Interviewer: The target is a DUF4224 domain-containing protein from Betaproteobacteria, possibly just one domain of it: MFLTPDEIAKLTGRKVRRLQVEQLRTMGIPFYVNAVGRPVVVRSILESKKEPAQPRERWQPKVLRTA

The starting design is an antibody Fv: VH: QVQLVQSGSELKKPGASVKVSCKASGYTLTHYAIHWVRQAPGQGLEWMGWIFDYESETTYADDFKGRFVFSLDTSVSTAYLQISSLKAEDTAVYYCARYTFNDPKKNYWGQGTLVTVSS VL: DIVMTQSPLSLPVTPGEPASISCKSSQSLLNDFLKINLLAWYLQKPGQSPQLLIYWANNRASGVPDRFSGSGSGTDFTLKISRVEAEDVGVYYCKQNYRTIAFGQGTKLEIK

The predicted pose of the binder on its target:
């Protein structure tokens, strides 16, 4: 289950998705980036007290992967 | 075992350039941001910014916008800090570091690279 | 910009005695959504890289002895060492990652 767009805005304090990504990286929160550049955060990662329960993020930029 | 291993110390003259490397092992470099931190002799830690290798995403702290450039070479799992037009006040130890939100066991620092700028 | 202010900057301690370090931020570090403070404490021992001691203001990192504890919320944070040992010598830094990243000036702990 993923955070809603409103929850990501509250979590980051940002409304612009590029700034949301920047803030998630500053906070060290693992996230996925979909094809249109929107951050996606798995809810259980924020509820864990020890180790993230998420699979490791797979960063796969569509264009750069063919190079 | 996750490791960040940095290149050796550098002695440079003012006006020169330096490129410090930070080789990552034990994880995929592109999954986490690499942070750079400066420590001048006898001084505290200064956060310089981070780099994340997707679309060349970087963030620089205000004092480090300009002569300081972060880059990645994912083919050799290595992050770089390049400093151009070196000044005496750039003399410092430069650290690379990685951390995660809720697992501090994954909060790793390189051993540091001393850059000395002297006439 | 969030300014982090530590006190004292120099802390001579007798072995076996407690020590306390203050860190104050110019803005609240409490994330309202997570209900956690984005504040960490690091120790840099002589000649070493910084090592994480405390994350989220009051959680000890793995392998950190229980004589270290963190407390505080919002803008006022404290690191306590219940009984200082010789291996605790070094410089202690607080760090925020609430908005960008900033370190405090550091507190040098010495055995007197």
């Amino acid at each position: 289950m993923f955070l809603t767009p409103d929850e990501i805005a509250k979590l980051t304090g940002r409304k612009v998705r590029r700034l949301q990504v920047e803030q998630l990286r500053t906070m060290g929160i693992p996230f996925y980036v979909n094809a249109v550049g929107r951050p996606v955060v798995v809810r259980s990662i924020l509820e864990s007290k020890k180790e993230p329960a998420q699979p490791r993020e797979r960063w796969q930029p569509k264009v750069l992967r063919t190079a | 075992q996750v490791q960040l291993v940095q290149s050796g110390s550098e002695l440079k003259k003012p006006g020169a350039s330096v490129k410090v490397s930070c080789k990552a092992s034990g994880y995929t470099l592109t999954h986490y941001a690499i942070h750079w931190v400066r420590q001048a002799p006898g001084q505290g830690l200064e956060w310089m910014g981070w780099i994340f290798d997707y679309e060349s995403e970087t963030t620089y702290a205000d004092d480090f916008k300009g002569r300081f450039v972060f880059s990645l070479d994912t083919s050799v799992s290595t992050a770089y800090l390049q400093i151009s037009s070196l000044k005496a006040e750039d003399t410092a130890v430069y650290y690379c570091a990685r951390y995660t939100f809720n697992d501090p066991k994954k909060n790793y620092w390189g051993q540091g690279t001393l850059v000395t700028v002297s006439s | 910009d969030i300014v982090m202010t530590q006190s004292p900057l120099s802390l001579p301690v007798t072995p076996g005695e407690p020590a306390s370090i203050s860190c104050k931020s110019s803005q609240s570090l409490l994330n309202d959504f997570l209900k956690i403070n984005l504040l960490a404490w690091y120790l840099q021992k002589p000649g070493q890289s910084p090592q994480l001691l405390i994350y989220w203001a009051n959680n000890r990192a793995s392998g950190v002895p229980d004589r270290f504890s963190g407390s505080g919320s919002g803008t006022d944070f404290t690191l306590k060492i219940s009984r200082v040992e010789a291996e605790d010598v070094g410089v202690y830094y607080c760090k925020q990652n609430y908005r960008t990243i900033a370190f405090g000036q550091g507190t040098k702990l010495e055995i007197k």

How does it sit?

Designer: Every structure and outcome here comes from prediction, not measurement. Numbering runs sequentially along each chain; I mark antibody residues heavy or light, and unmarked ones are the target's.

Heavy W50, F52 and E57 in CDR-H2 gather around R25, with heavy E57 making a salt bridge. In CDR-H3, heavy F101 lies against G28, I29 and L46. Light F33 and L34 in CDR-L1 cover a largely hydrophobic patch around L11, while CDR-L3 hydrogen-bonds to Q23 and nearby backbone.

Interviewer: What happens with heavy Y99R and light L34D?

Designer: Heavy Y99, in CDR-H3, only grazes G28; light L34 rests on L11 and L46. The modelled interface deteriorates sharply, and no reliable pose emerges. Placing a carboxylate against two leucines is probably costly, though the arginine may contribute.

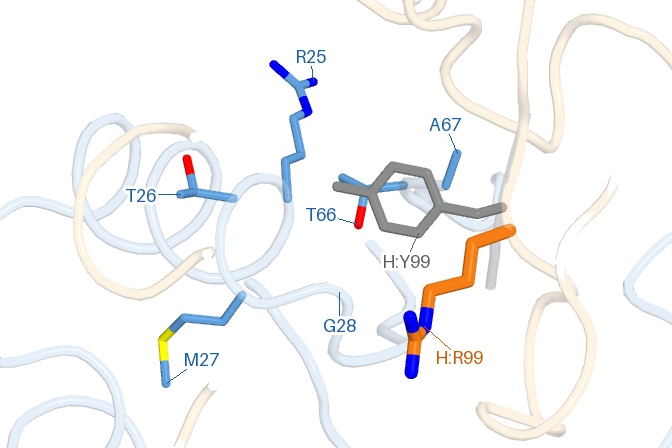
Heavy Y99R near target M27 and G28, with the old side chain gray, the new one orange and target residues blue. Dashes in these pictures mark polar contacts in a single prediction; a bond that most other predictions lack is treated as absent in the text.

Interviewer: And light L34F with light L38Y?

Designer: These CDR-L1 leucines touch the target at L11 and L46, and at M27, respectively. The variant scores below the parent sequence, the best design so far. Its placement is uncertain; perhaps two aromatic rings crowd spaces that fit leucine.

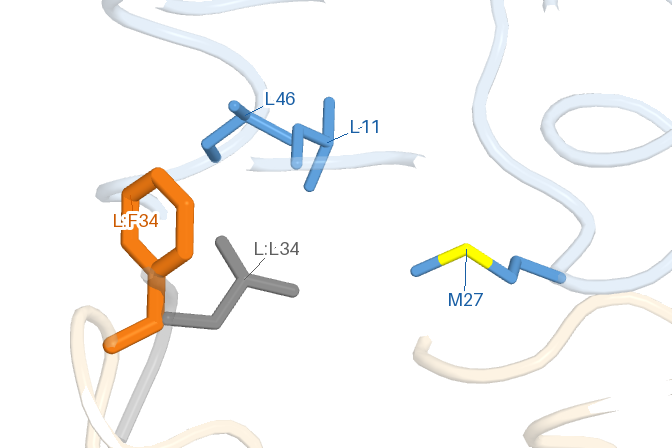
Light L34F, laid onto the earlier pose, with target L11, M27 and L46.

Interviewer: What about light F33I and light R99N?

Designer: Light F33 spans L3, E7, K10 and L11. Light R99, in CDR-L3, hydrogen-bonds to Q23 and the T12 backbone, but sits near the similarly charged R14. Predicted binding is about unchanged. The isoleucine misses L3, while the asparagine hydrogen-bonds to R14. Relief from repulsion may offset lost packing, including on L46 and M27.

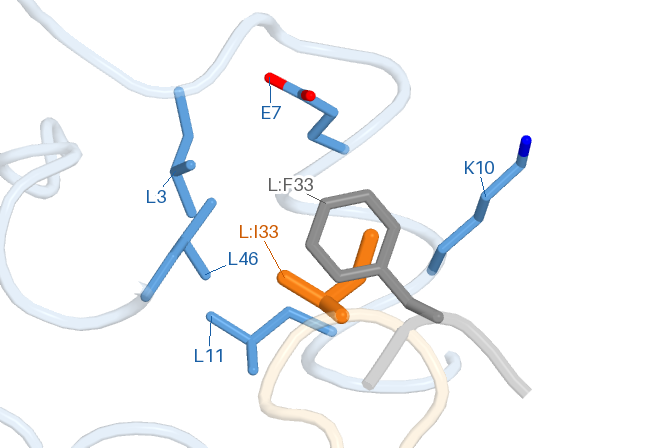
Light F33I with target L3, E7, K10, L11 and L46.

Interviewer: How do heavy D103E and light N31L fare?

Designer: Heavy D103 has no lasting target contact, whereas light N31 hydrogen-bonds to the L11 backbone. The pair is predicted to destabilize the complex, leaving no dependable pose. Leucine's side chain cannot make that bond, which is a plausible cause.

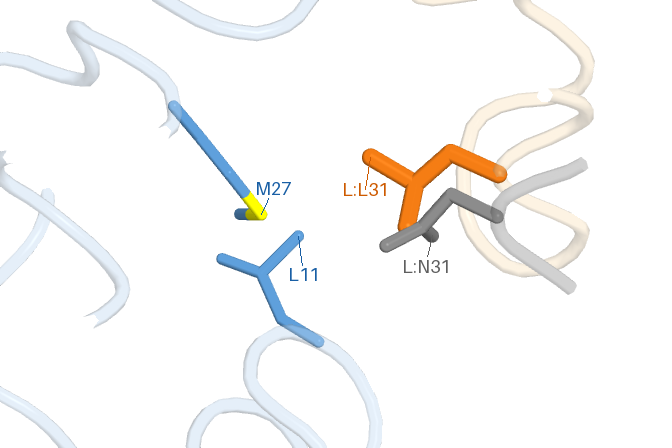
Light N31L beside target L11 and M27.

Interviewer: Suppose we make heavy F101V and light R99S.

Designer: Besides its packing, heavy F101 makes a backbone hydrogen bond with G28; light R99 reaches T12 and Q23. The mutations are predicted to weaken binding. With the pose unresolved, I can only suggest that shortening both side chains removes too much contact.

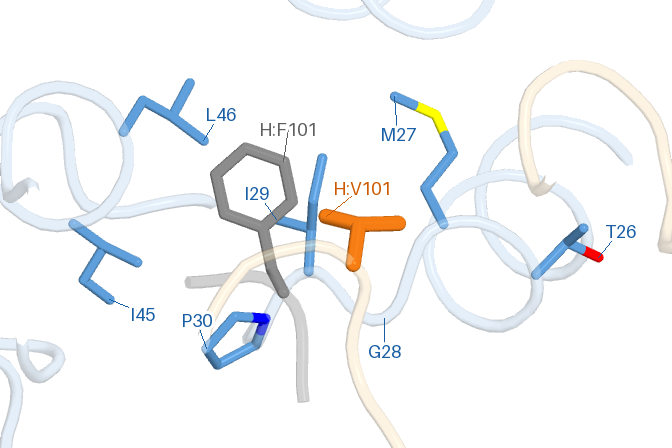
Heavy F101V, laid onto the earlier pose, near target G28, I29 and L46.

Interviewer: What do heavy W50D and heavy F52E do?

Designer: Both original rings lie against R25, and heavy W50 also meets E22. The modelled interface holds roughly level. The aspartate forms a salt bridge with R25 and the glutamate packs against it, but heavy E57 loses its own bridge. One charge pair seems simply to replace another.

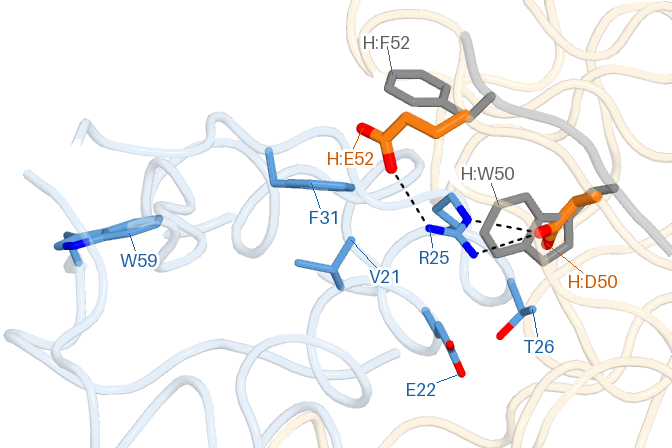
Heavy W50D and F52E around target E22, R25 and T26.

Interviewer: And heavy T59F with heavy K106S?

Designer: Heavy T59, in CDR-H2, hydrogen-bonds to E22; heavy K106, in CDR-H3, makes no consistent contact. This trial scores about even with the parent sequence. The phenylalanine leans on E22 and the serine stays unengaged, so packing may compensate for the lost bond.

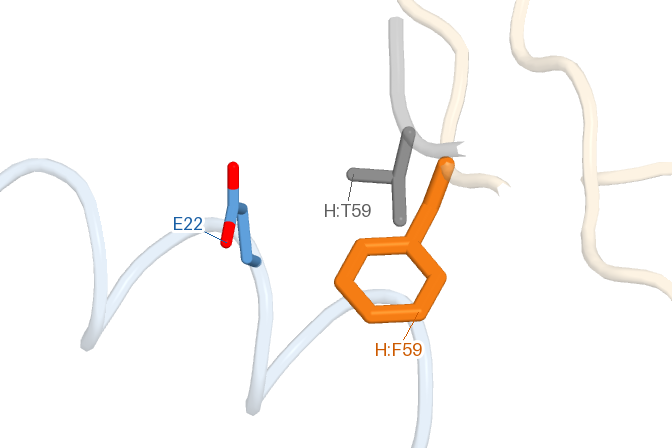
Heavy T59F beside target E22.

Interviewer: What of heavy Y99W and heavy F101Y?

Designer: Heavy Y99 skims G28, and heavy F101 covers G28, I29 and L46. Predicted stability hardly moves. The tryptophan still only skims, while the tyrosine retains I29 and L46 and moves its backbone bond to M27. The larger rings apparently add little useful contact.

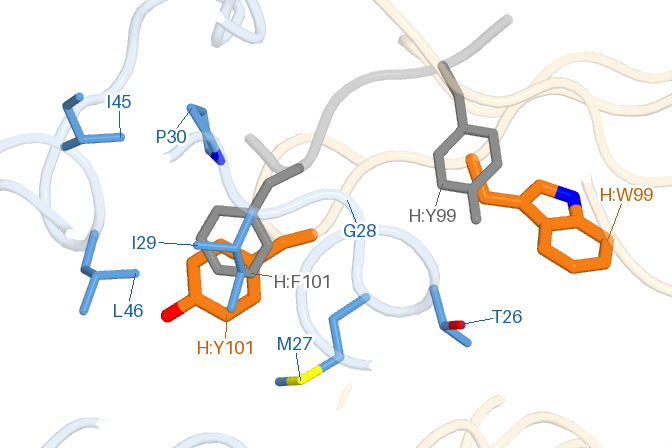
Heavy Y99W and F101Y near target M27, G28, I29 and L46.

Interviewer: How about heavy F52Y and light L30F?

Designer: Heavy F52 rests against R25, while light L30 has no regular partner on the target. The variant scores much like the parent sequence. Tyrosine keeps the R25 contact and the new phenylalanine finds none, which probably explains why.

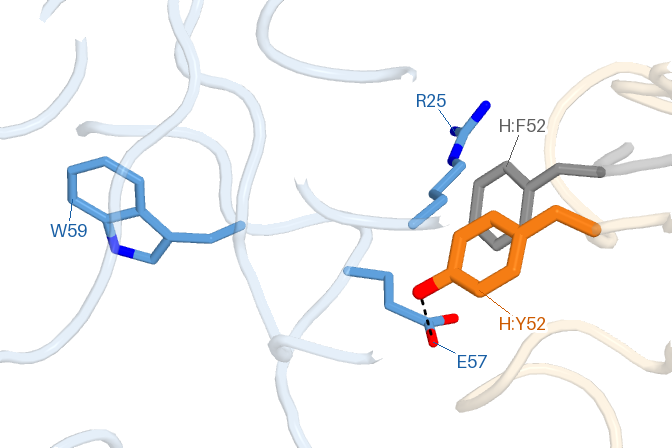
Heavy F52Y beside target R25.

Interviewer: What comes of heavy N102L and light Y98S?

Designer: Heavy N102, in CDR-H3, hydrogen-bonds to the I45 backbone, and light Y98, in CDR-L3, uses its own backbone to bond with Q23. The modelled interface improves, and both mutations enter the parent sequence. The leucine packs against P30 and K49, and the serine keeps the Q23 bond, which needs no ring. As the pose shifts, heavy W50 engages T26 and light D32 meets K10, though some light-chain contacts go. Added nonpolar packing may help, but I cannot separate the two mutations.

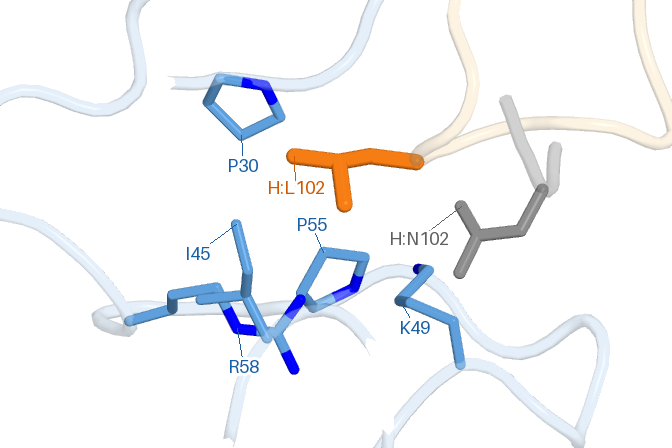
Heavy N102L, with the old binder laid onto the new pose, near target P30, I45 and K49.

Interviewer: From there, what about heavy F101I and light D32E?

Designer: Heavy F101 now touches G28 and I29, with backbone bonds to M27 and G28. Light D32, in CDR-L1, lies against K10. Together the mutations are predicted to strengthen binding, so both carry forward. The isoleucine contacts M27 and I29, keeping the M27 bond, and the glutamate stays on K10. Heavy T100 picks up a bond to the G28 backbone, and heavy L102 moves from P30 to I29. The branched side chain may let CDR-H3 settle more snugly.

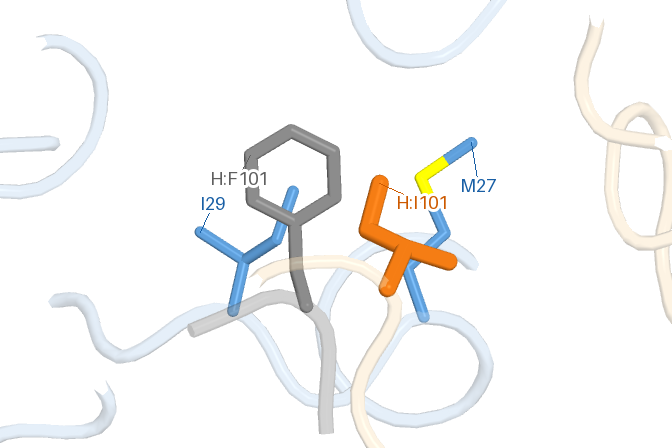
Heavy F101I, with the old binder laid onto the new pose, beside target M27 and I29.

Interviewer: And heavy F52E with light F33T?

Designer: Heavy F52 sits on R25, and light F33 now covers L3, E7, K10, L11 and L46. This variant scores far below the parent sequence. The glutamate gains salt bridges to R25 and R65, and the threonine bonds to the E7 and L11 backbones, but packs only against L11. Those polar gains probably cannot repay the lost hydrophobic cover.

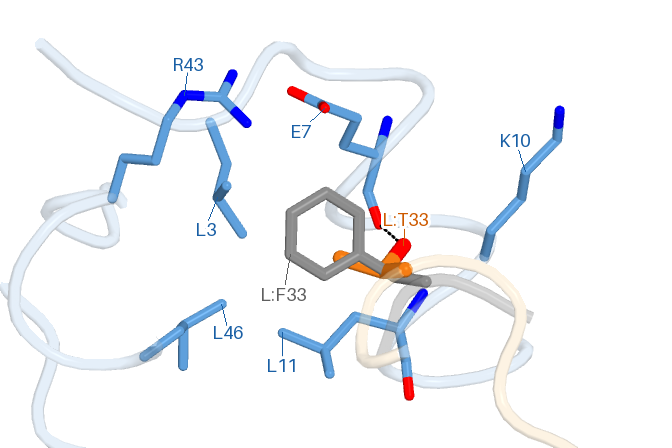
Light F33T among target L3, E7, K10, L11 and L46.

Interviewer: What if heavy F52E comes with heavy T59R?

Designer: Heavy F52 again starts on R25, while heavy T59 by now only brushes E22. The modelled interface deteriorates. The glutamate pairs with R25 and the arginine with E22, but heavy E57 loses its bridge. The acids may compete for R25, and exposed salt bridges often gain little over contact with water.

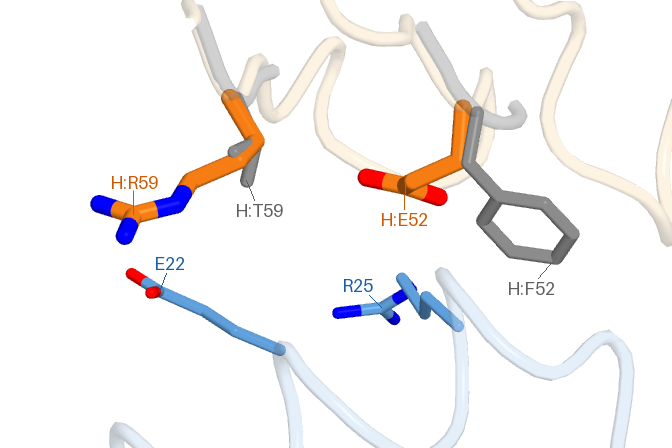
Heavy F52E and T59R, with the old binder laid onto the new pose, beside target E22 and R25.

Interviewer: How do heavy L102H and light L34G turn out?

Designer: Heavy L102 contacts I29 and L46, and light L34 contacts L11. The pair is predicted to destabilize the complex severely. The antibody adopts a different pose, with the histidine just grazing P30 and I45, and the glycine L11 and L46. Removing both leucines likely strips away hydrophobic support.

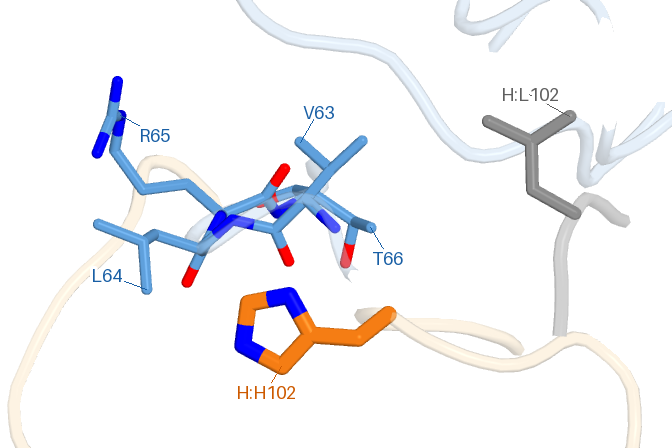
Heavy L102H, with the old binder laid onto the new pose, near target V63, L64, R65 and T66.

Interviewer: What about heavy Y99F and light N97T?

Designer: Heavy Y99 lightly touches M27 and G28. Light N97, in CDR-L3, packs against M27 and bonds to Q23 through its backbone. The result scores above the parent sequence and replaces it. The phenylalanine remains marginal, while the threonine keeps both contacts and adds T26. Its methyl group may suit that surface, although losing the tyrosine hydroxyl could also matter.

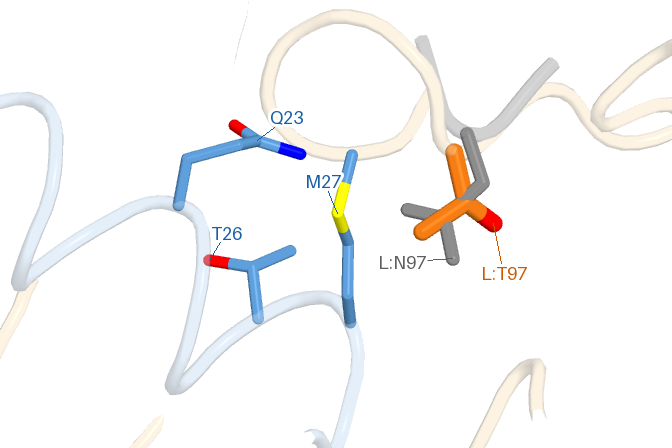
Light N97T with target Q23, T26 and M27.

Interviewer: And restoring starting residues with light T97N and light S98Y?

Designer: Both positions bond to Q23 through their backbones, and light T97 also rests on T26 and M27. The reversal is predicted to weaken binding. The Q23 bonds survive, but the asparagine trades packing on T26 for a hydrogen bond to its backbone. That fits a preference for threonine, though the returning tyrosine may share responsibility.

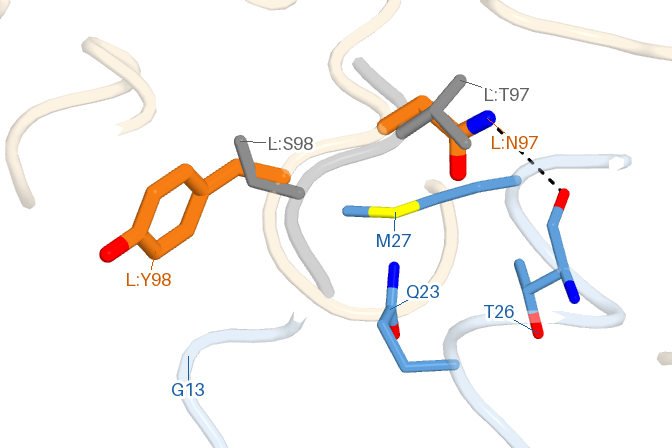
Light T97N and S98Y near target Q23, T26 and M27.

Interviewer: What happens with light R99W and light T100S?

Designer: Light R99 now lies against R14 despite their like charges, and the light T100 backbone bonds to Q23. Predicted binding stays about the same, so the parent sequence stands. Tryptophan packs against R14 and serine keeps the bond, but light S98 loses its own to Q23, perhaps cancelling any relief from repulsion.

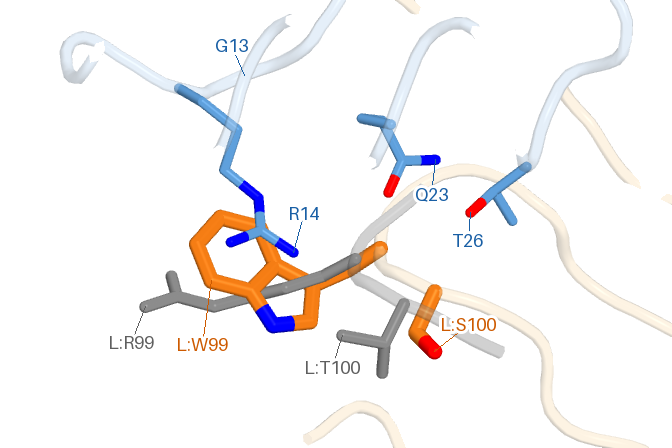
Light R99W and T100S near target R14 and Q23.

Interviewer: Which design is best overall?

Designer: The one with heavy Y99F, F101I and N102L, and light D32E, N97T and Y98S. It scores far above the start, with a confidently modelled interface: VH: QVQLVQSGSELKKPGASVKVSCKASGYTLTHYAIHWVRQAPGQGLEWMGWIFDYESETTYADDFKGRFVFSLDTSVSTAYLQISSLKAEDTAVYYCARFTILDPKKNYWGQGTLVTVSS VL: DIVMTQSPLSLPVTPGEPASISCKSSQSLLNEFLKINLLAWYLQKPGQSPQLLIYWANNRASGVPDRFSGSGSGTDFTLKISRVEAEDVGVYYCKQTSRTIAFGQGTKLEIK

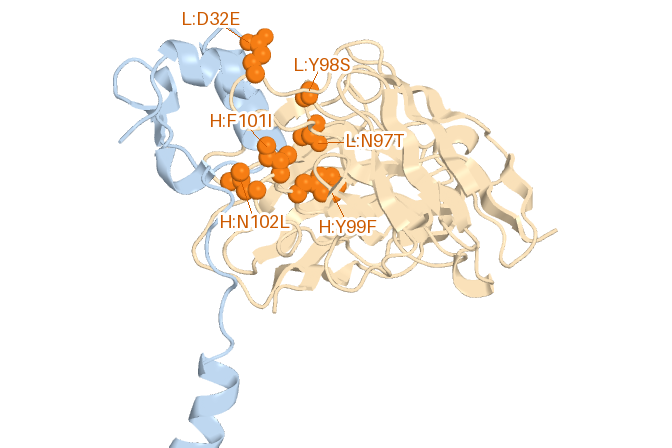
The final complex, with the target pale blue, the binder pale orange and side chains that differ from the start as orange spheres.

Interviewer: So what does this target want from a binder?

Designer: With the caution that mutations come in pairs, the predictions favor hydrophobic cover held in place by backbone hydrogen bonds. Aliphatic side chains at heavy 101 and 102 suit M27, I29 and L46. The L11 patch favors a sizeable nonpolar residue at light 33, leucine at light 34, and light N31 bonding to its backbone. Small residues at light 97 and 98 go with backbone bonds to Q23, with threonine at light 97 packing against T26 and M27. Around R25, aromatics at heavy 50 and 52 with one acid at heavy 57 serve well, while light 99 tolerates several side chains.

The predictions argue against small or polar replacements on the hydrophobic patches, against crowding light 34 and 38 with rings together, and against giving up packing merely to add salt bridges.